# Side-chain chemistry at a minibinder interface with MsrB

A surface made mostly of loops, with greasy and charged side chains close together, poses an awkward chemical problem: a binder has to cover the nonpolar groups without stripping water from charges that then find no partner. The site considered here, on peptide methionine sulfoxide reductase MsrB, is such a surface, and the binder is a helical miniprotein of 65 residues. All structures and binding outcomes described here come from computation, and none has been measured.

Target sequence: MSSENPSKKTSPFERPTDDDLRGRLTDLQYQVTQQEGTERPFQNEFWDEKRDGLYVDVVSGEPLFSSRDKFDSGTGWPSFTRPVDPAHIVERKDNKLFMERIEVRSKNGDSHLGHLFPDGPAPTGLRYCINSASLRFIPRESLEAEGYGEYLELFE

Starting binder sequence: DKEKEFMAFLIKNYDYLKYILVEDGEKEAKKEFFKRLRKFSEFTDEDAEKFFKMFLEMVEEDLKQ

The two are predicted to dock like this:
């Protein structure tokens, strides 16, 4: 087994410098991903998005969710039953409210995404309640061209 | 039990209703709260009033932090 090279990364997805983020992200995207802000319900980019495609971290580009796992939760934010790759998700306990909640962050981008709830539908029973401003959507037909071709199998 | 059902209601609706309360005020928040509560489960008007007061207290506590 080859040894790990200390300079070699196991993920192709990197967090840009803060200066780059400030230049690329809208104020809302920055507020949500970097400052744990929450966007307006029912008036955000993806709450009612129905196209087949992949949702990636707006910060790092790492794949987070698929349209195939998306469902209408009635909450006003995009909702998913599971991530496309658990290795890209960090879950943290959040004890700030009247109840324990689970914050969801991206692993490589270290972006605040939203929260995880146990009131989702089958098959998982889970609801990943995610801010649209943390996501960039890649339609199915654009996956290969944008370098996400390995994710086309999610739509077969 | 009513309290368990209310907690399940809040798990789904708290963030939205908090947003409405903070941005649009108590009158609009109460209107939305009752609308969504009626769709979620059958509560008496007395219970709905009680739970709305509890929701307001929860948001007040939340905003102190």
């Amino acid at each position: 087994m080859s040894s790990e090279n200390p300079s070699k990364k196991t993920s192709p997805f990197e967090r840009p410098t803060d200066d780059d983020l400030r230049g690329r992200l809208t104020d809302l995207q920055y507020q949500v991903t970097q400052q744990e802000g929450t966007e307006r319900p029912f008036q955000n980019e993806f709450w009612d998005e129905k196209r087949d495609g992949l949702y990636v971290d707006v910060v790092s580009g790492e794949p987070l969710f698929s349209s195939r796992d998306k469902f209408d939760s009635g909450t006003g934010w995009p909702s998913f039953t599971r991530p496309v790759d658990p290795a890209h998700i960090v879950e943290r306990k959040d004890n700030k409210l009247f109840m324990e909640r689970i914050e969801v962050r991206s692993k490589n981008g270290d972006s605040h995404l939203g929260h995880l709830f146990p009131d989702g539908p089958a098959p998982t029973g889970l609801r990943y309640c995610i801010n649209s401003a943390s996501l960039r959507f890649i339609p199915r037909e654009s996956l290969e061209a944008e370098g996400y071709g390995e994710y086309l199998e999610l739509f077969e | 039990d009513k309290e368990k059902e209310f907690m399940a209601f809040l798990i789904k609706n708290y963030d939205y209703l908090k947003y409405i309360l903070v941005e649009d005020g108590e009158k609009e928040a109460k209107k939305e709260f009752f609308k969504r509560l009626r769709k979620f489960s059958e509560f008496t008007d007395e219970d709905a009033e009680k739970f709305f007061k509890m929701f307001l207290e929860m948001v007040e506590e939340d905003l102190k932090q």

Each candidate is made from, and compared with, the best design so far, called the reference. The starting binder is the first reference.

## The Phe98 loop and the face of helix 1

The first candidate changes binder Met58 to Arg, and predicted binding is much weaker. Met58, on helix 3, rests against target Phe98. Arginine still reaches that ring, but binder Ile11 loses its contacts with target Met99 and Asp119. A charged group may be poorly accommodated beside this nonpolar loop, with effects that spread to helix 1.

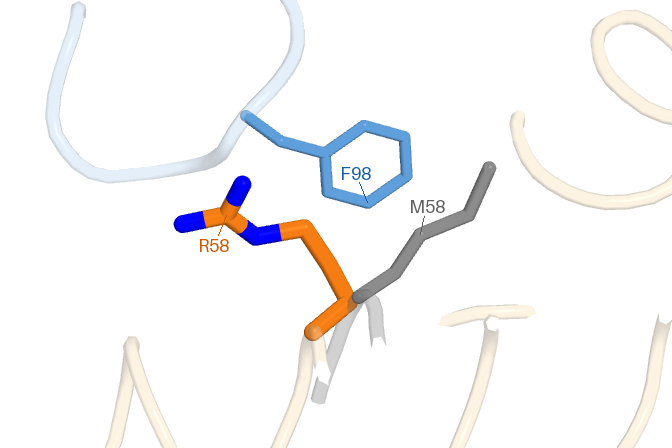
Binder Met58 to Arg beside target Phe98, with the old side chain in gray, the new one in orange and the target in blue. The close-ups each come from a single predicted structure, whose polar contacts are dashed; the text follows the consensus of the predictions, so the two can differ.

Changing binder Tyr14 to Leu and Arg36 to Tyr makes the modelled interface deteriorate sharply. In the reference, Tyr14 on helix 1 lies against target Leu97 and Phe98, while Arg36 on helix 2 hydrogen-bonds to the backbone of target Gly74. The candidate cannot be placed reliably on the target, so its new contacts are unknown and neither change can be singled out.

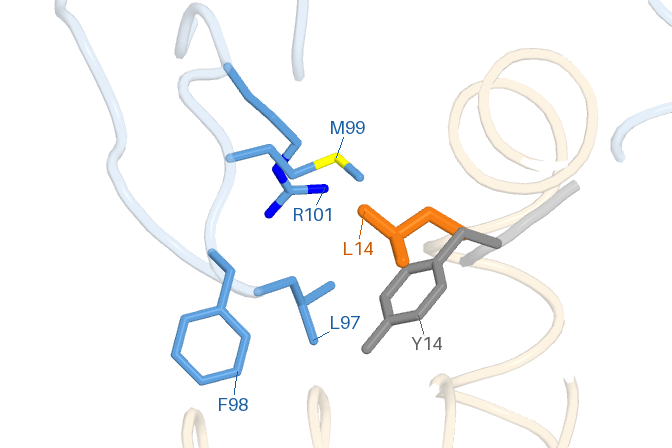
Binder Tyr14 to Leu, with target Leu97, Phe98, Met99 and Arg101.

With binder Asp15 to Trp and Tyr19 to Glu, both on helix 1, predicted affinity is far lower. Asp15 normally sits against target Trp77 and forms a salt bridge with target Arg101, and Tyr19 covers target Arg40 and Pro41. Again no dependable binding geometry emerges. Replacing a paired charge with a bulky ring could be costly, as could replacing a packing ring with a carboxylate.

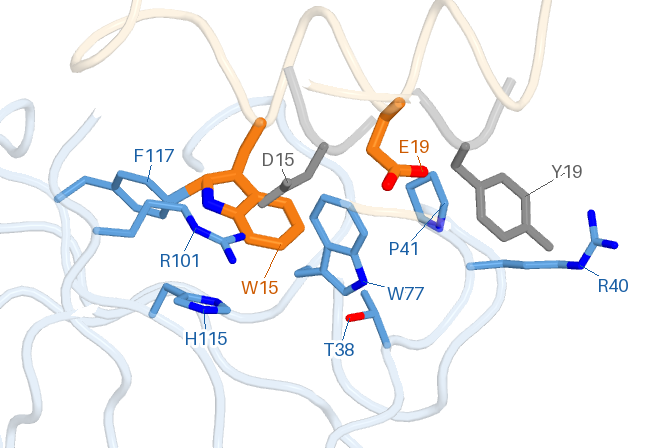
Binder Asp15 to Trp and Tyr19 to Glu, with target residues including Arg40, Pro41, Trp77 and Arg101.

Binder Met58 to Ser is expected to hurt severely. The short polar side chain only grazes target Phe98, binder Tyr14 loses that ring, and binder Arg36 loses its hydrogen bond to target Gly74. New contacts from binder Met7 to target Met99 and from binder Gln65 to target Lys96 do not compensate. Taken with the arginine result, this suggests that position 58 needs both bulk and nonpolar character. The starting binder remains the reference.

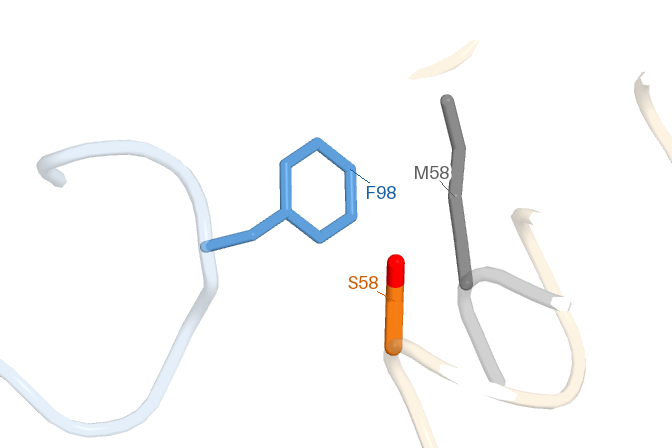
Binder Met58 to Ser beside target Phe98.

## The surface around Thr75 and Trp77, and the Phe98 flank

A candidate combines binder Leu10 to Met, Lys12 to Arg and Tyr19 to Phe, and the modelled interface improves. All lie on helix 1. Arg12 keeps the lysine's hydrogen bond to the backbone of target Ser73, and adds contact with target Thr75 as well as a salt bridge and backbone hydrogen bond to target Asp119. Its branched guanidinium group suits such a network, although it comes near the like charge of target Arg127.

Phe19 retains the tyrosine's contacts with target Arg40 and Pro41 and adds Glu39, whereas Met10 touches target Phe98 more lightly than leucine does. The contributions cannot be separated, and all three changes pass into the new reference.

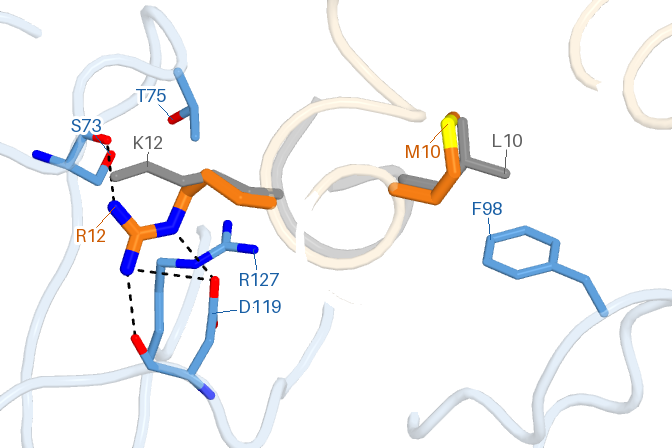
Binder Lys12 to Arg and Leu10 to Met, with target Ser73, Thr75, Phe98, Asp119 and Arg127.

Binder Tyr16 to Phe, on helix 1, gives stronger predicted binding. Either ring sits against target Pro41, Phe42 and Trp77, so the contacts alone do not explain the gain. Since only a hydroxyl group is removed, a reasonable inference is that this nonpolar patch offers it little in return for lost water. Phe16 is carried forward.

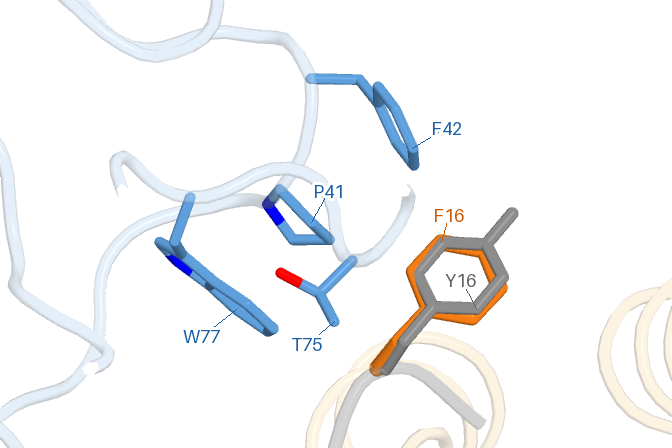
Binder Tyr16 to Phe among target Pro41, Phe42, Thr75 and Trp77.

When binder Asn13 changes to Phe and Met58 to Ile, predicted affinity is higher. Asn13, on helix 1, has no persistent partner on the target, while Phe13 lies against target Thr75. Ile58 preserves the contact with target Phe98, consistent with a preference for nonpolar bulk there, and binder Arg12 gains packing against target Asp119. Either change could account for the improvement, and both enter the reference.

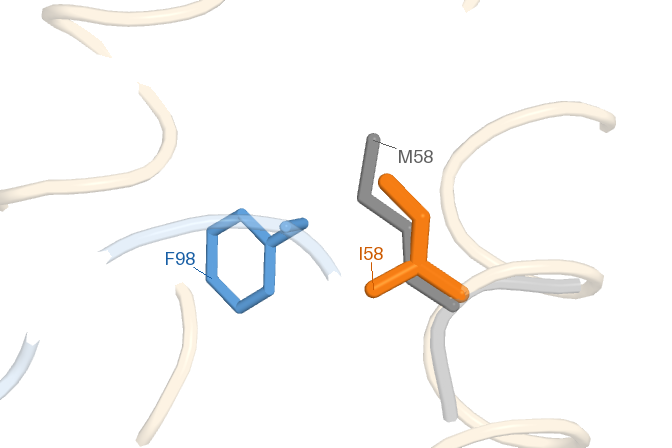
Binder Met58 to Ile beside target Phe98.

Binder Arg12 to Lys together with Phe16 to Leu leaves predicted binding essentially unchanged. Leu16 meets the same target residues as phenylalanine, Pro41, Phe42 and Trp77. Lys12 gives up the arginine's hydrogen bonds and salt bridge, only brushing target Ser73, Thr75, Asp119 and Arg127. That network may be worth less than it appears, perhaps because of the nearby like charge, or leucine may offset its loss. The reference keeps Arg12 and Phe16.

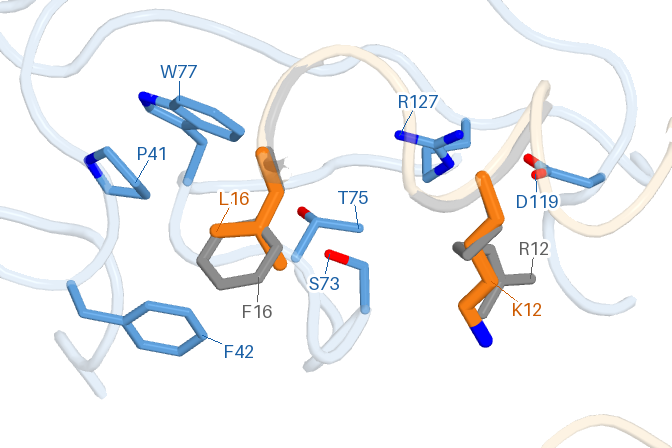
Binder Arg12 to Lys and Phe16 to Leu, with target residues including Phe42, Ser73, Trp77, Asp119 and Arg127.

## The Arg40 loop and the rim of the interface

Changing binder Phe19 to His greatly reduces predicted binding. In the present reference, Phe19 spans target Thr38, Glu39, Arg40 and Pro41, of which histidine reaches only Arg40 and Pro41. The smaller, more polar ring probably covers this loop less well and costs more to remove from water. Aromatic character alone appears insufficient.

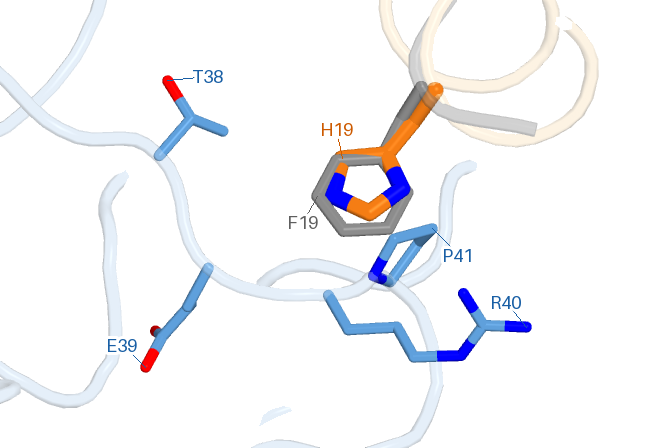
Binder Phe19 to His, with target Thr38, Glu39, Arg40 and Pro41.

Binder Asp62 to Pro, near the end of helix 3, lowers predicted affinity. Asp62 makes only glancing contact with target Lys96. Proline settles against target Leu97, but binder Arg12 loses its hydrogen bond to target Ser73. Proline lacks the backbone amide hydrogen that a helix uses, so local distortion may outweigh the added packing.

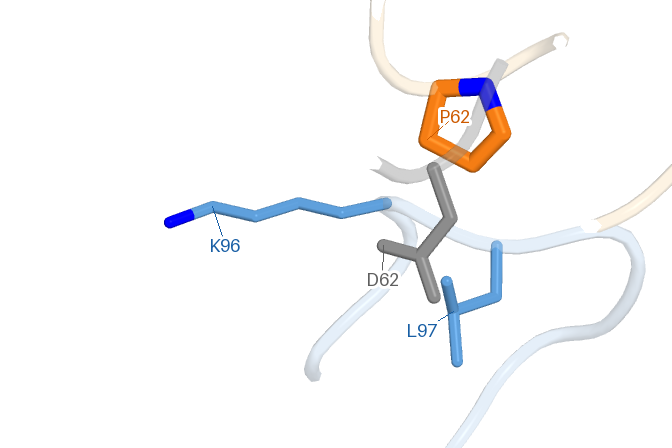
Binder Asp62 to Pro near target Lys96 and Leu97.

After binder Val22 is changed to Leu, predicted affinity is about the same. Neither side chain at this helix 1 position engages the target consistently, so the extra carbon presumably has nothing there to cover. The reference stays as it is.

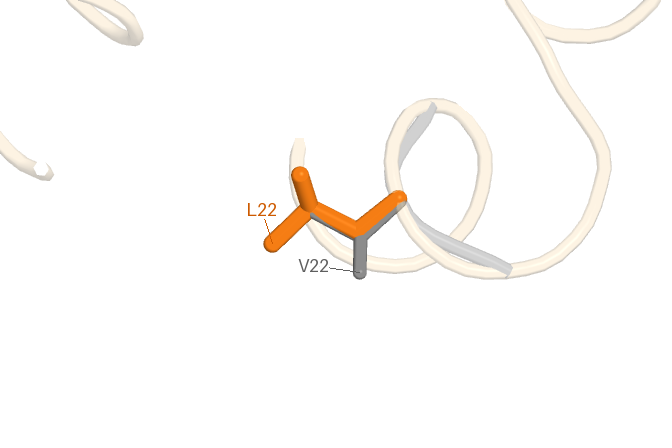
Binder Val22 to Leu, with no target residue near enough to be drawn.

## The middle of helix 1 and its neighbours

Pairing binder Phe13 to Tyr with Phe16 to Ile weakens predicted binding. Position 13 still meets target Thr75, position 16 still meets target Pro41, Phe42 and Trp77, and binder Gln65 gains a hydrogen bond to the backbone of target Lys96. These contacts do not account for the loss. The added hydroxyl or the branched shape of isoleucine could be responsible.

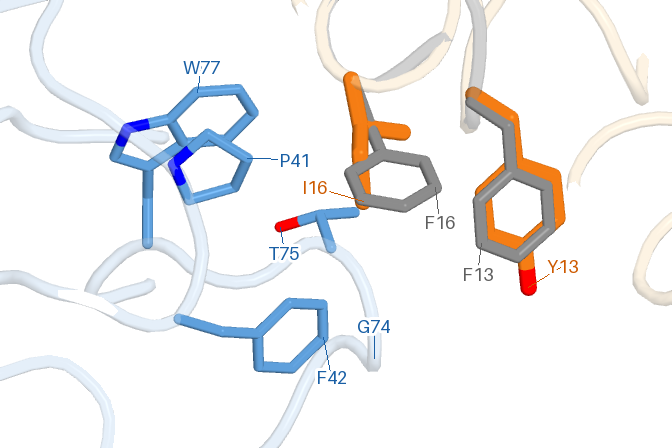
Binder Phe13 to Tyr and Phe16 to Ile, with target Pro41, Phe42, Gly74, Thr75 and Trp77.

With binder Met10 to Tyr, Arg12 to Lys and Arg36 to Asn, the modelled interface deteriorates. Met10 rests on target Phe98 in this reference, whereas Tyr10 meets target Met99 instead. Lys12 retains target Ser73 and Thr75 but not Asp119, and the shorter Asn36 loses the hydrogen bond to target Gly74. Binder Ile11 also parts from target Asp119, and binder Tyr14 from target Phe98. Because Lys12 is tolerated in an earlier candidate, positions 10 and 36 are the likelier causes, though neither is tested alone.

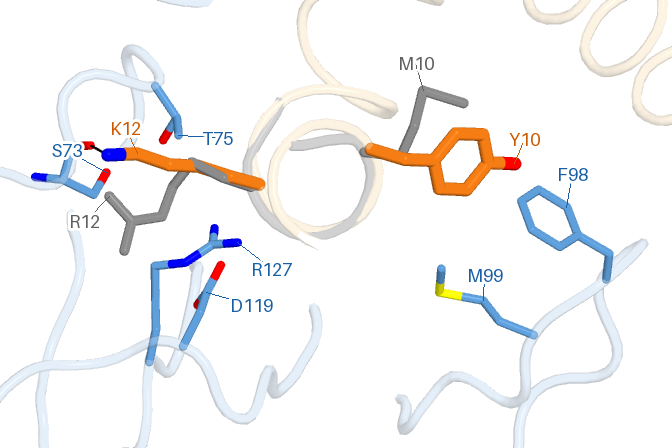
Binder Arg12 to Lys and Met10 to Tyr, with target Ser73, Thr75, Phe98, Met99, Asp119 and Arg127.

## The target segment from Thr38 to Phe42

Binder Asp24 to Gly is expected to hurt. Asp24, at the far end of helix 1, forms a salt bridge with target Arg40 that glycine cannot supply. Binder Phe19 also loses target Thr38 and Glu39, and binder Arg12 its hydrogen bond to target Ser73. The charge pair may hold the helix against this loop, although the flexibility of glycine could also matter.

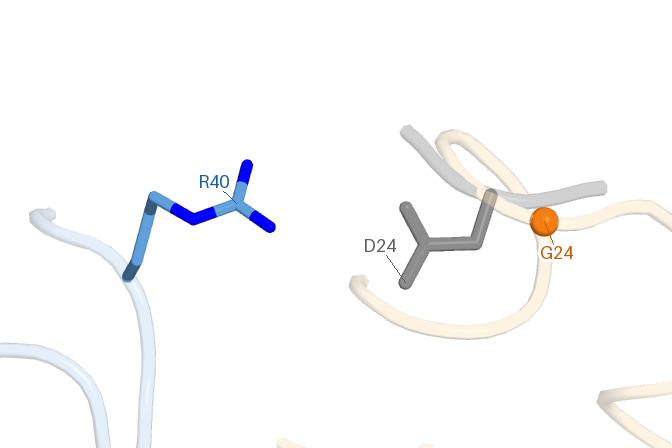
Binder Asp24 to Gly beside target Arg40.

For the candidate with binder Met10 to Phe, Tyr14 to Phe and Phe19 to Asp, predicted binding is far weaker. Phe10 stays on target Phe98, while position 14 shifts from target Phe98 to Leu97. Asp19 keeps target Arg40 and Pro41 and forms a salt bridge with the arginine, which binder Glu23 now also touches, but it loses target Thr38 and Glu39. The histidine result points to lost coverage at position 19 as a likely contributor, and the new salt bridge does not rescue the combination.

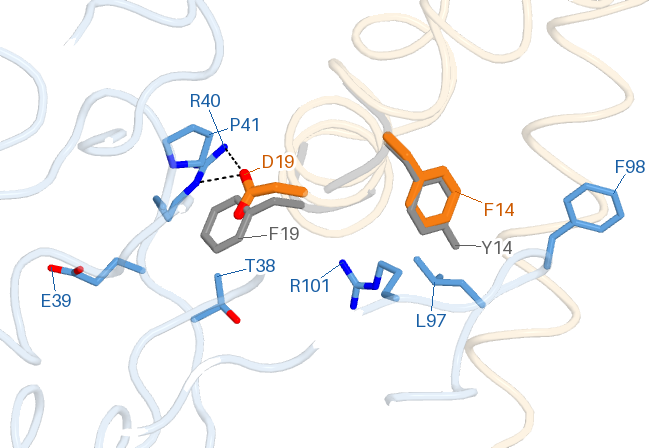
Binder Phe19 to Asp and Tyr14 to Phe, with target residues including Thr38, Glu39, Arg40, Pro41, Leu97 and Phe98.

Binder Phe16 to Met leaves predicted affinity roughly level. Methionine contacts target Pro41, Phe42 and Trp77 just as the ring does, which suggests that a flexible nonpolar chain can also fill this patch. The reference retains Phe16.

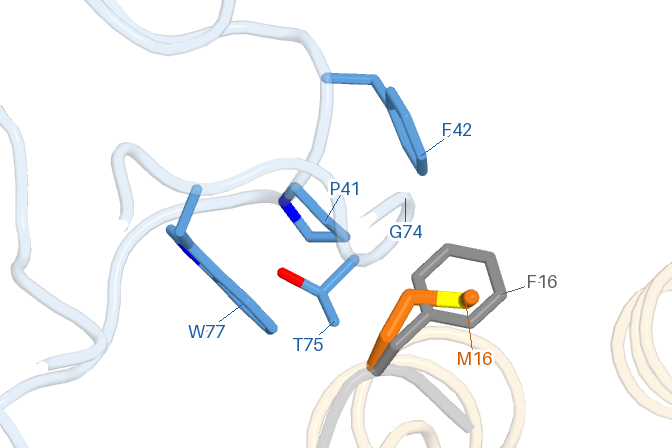
Binder Phe16 to Met, with target Pro41, Phe42, Gly74, Thr75 and Trp77.

## The interface as a whole

The best design overall carries Leu10 to Met, Lys12 to Arg, Asn13 to Phe, Tyr16 to Phe, Tyr19 to Phe and Met58 to Ile. Its predicted binding is much stronger than that of the starting binder, and its interface is modelled with confidence.

Final binder sequence: DKEKEFMAFMIRFYDFLKFILVEDGEKEAKKEFFKRLRKFSEFTDEDAEKFFKMFLEIVEEDLKQ

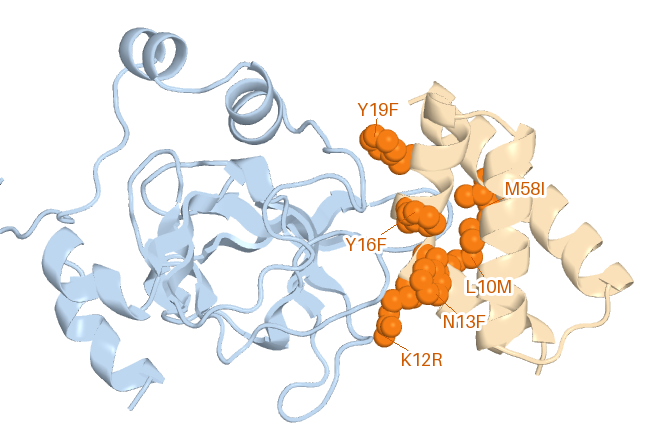
The final complex, with the target in pale blue, the binder in pale orange and the side chains that differ from the start as orange spheres.

The predictions favor a binder that covers the target's nonpolar patches with sizeable hydrophobic side chains. At binder position 19 they favor phenylalanine, spread across target Thr38 to Pro41. At position 16, against target Pro41, Phe42 and Trp77, they favor phenylalanine over tyrosine, with methionine and possibly leucine as equivalents. Around target Phe98 they favor isoleucine or methionine at position 58, accompanied by binder Met7, Met10 and Tyr14. Binder Ile11 covers target Met99 and Phe117 but is never varied, and the value of binder Phe13 on target Thr75 is seen only in combination.

Among the charged contacts, the predictions most directly support binder Asp24 opposite target Arg40. Binder Asp15 opposite target Arg101 and binder Arg36 at the backbone of target Gly74 seem worth retaining, on the evidence of combined changes, while the case for binder Arg12 over lysine is uncertain. The predictions disfavor charged or small polar residues at position 58, histidine and probably acids at position 19, glycine at position 24 and proline at position 62.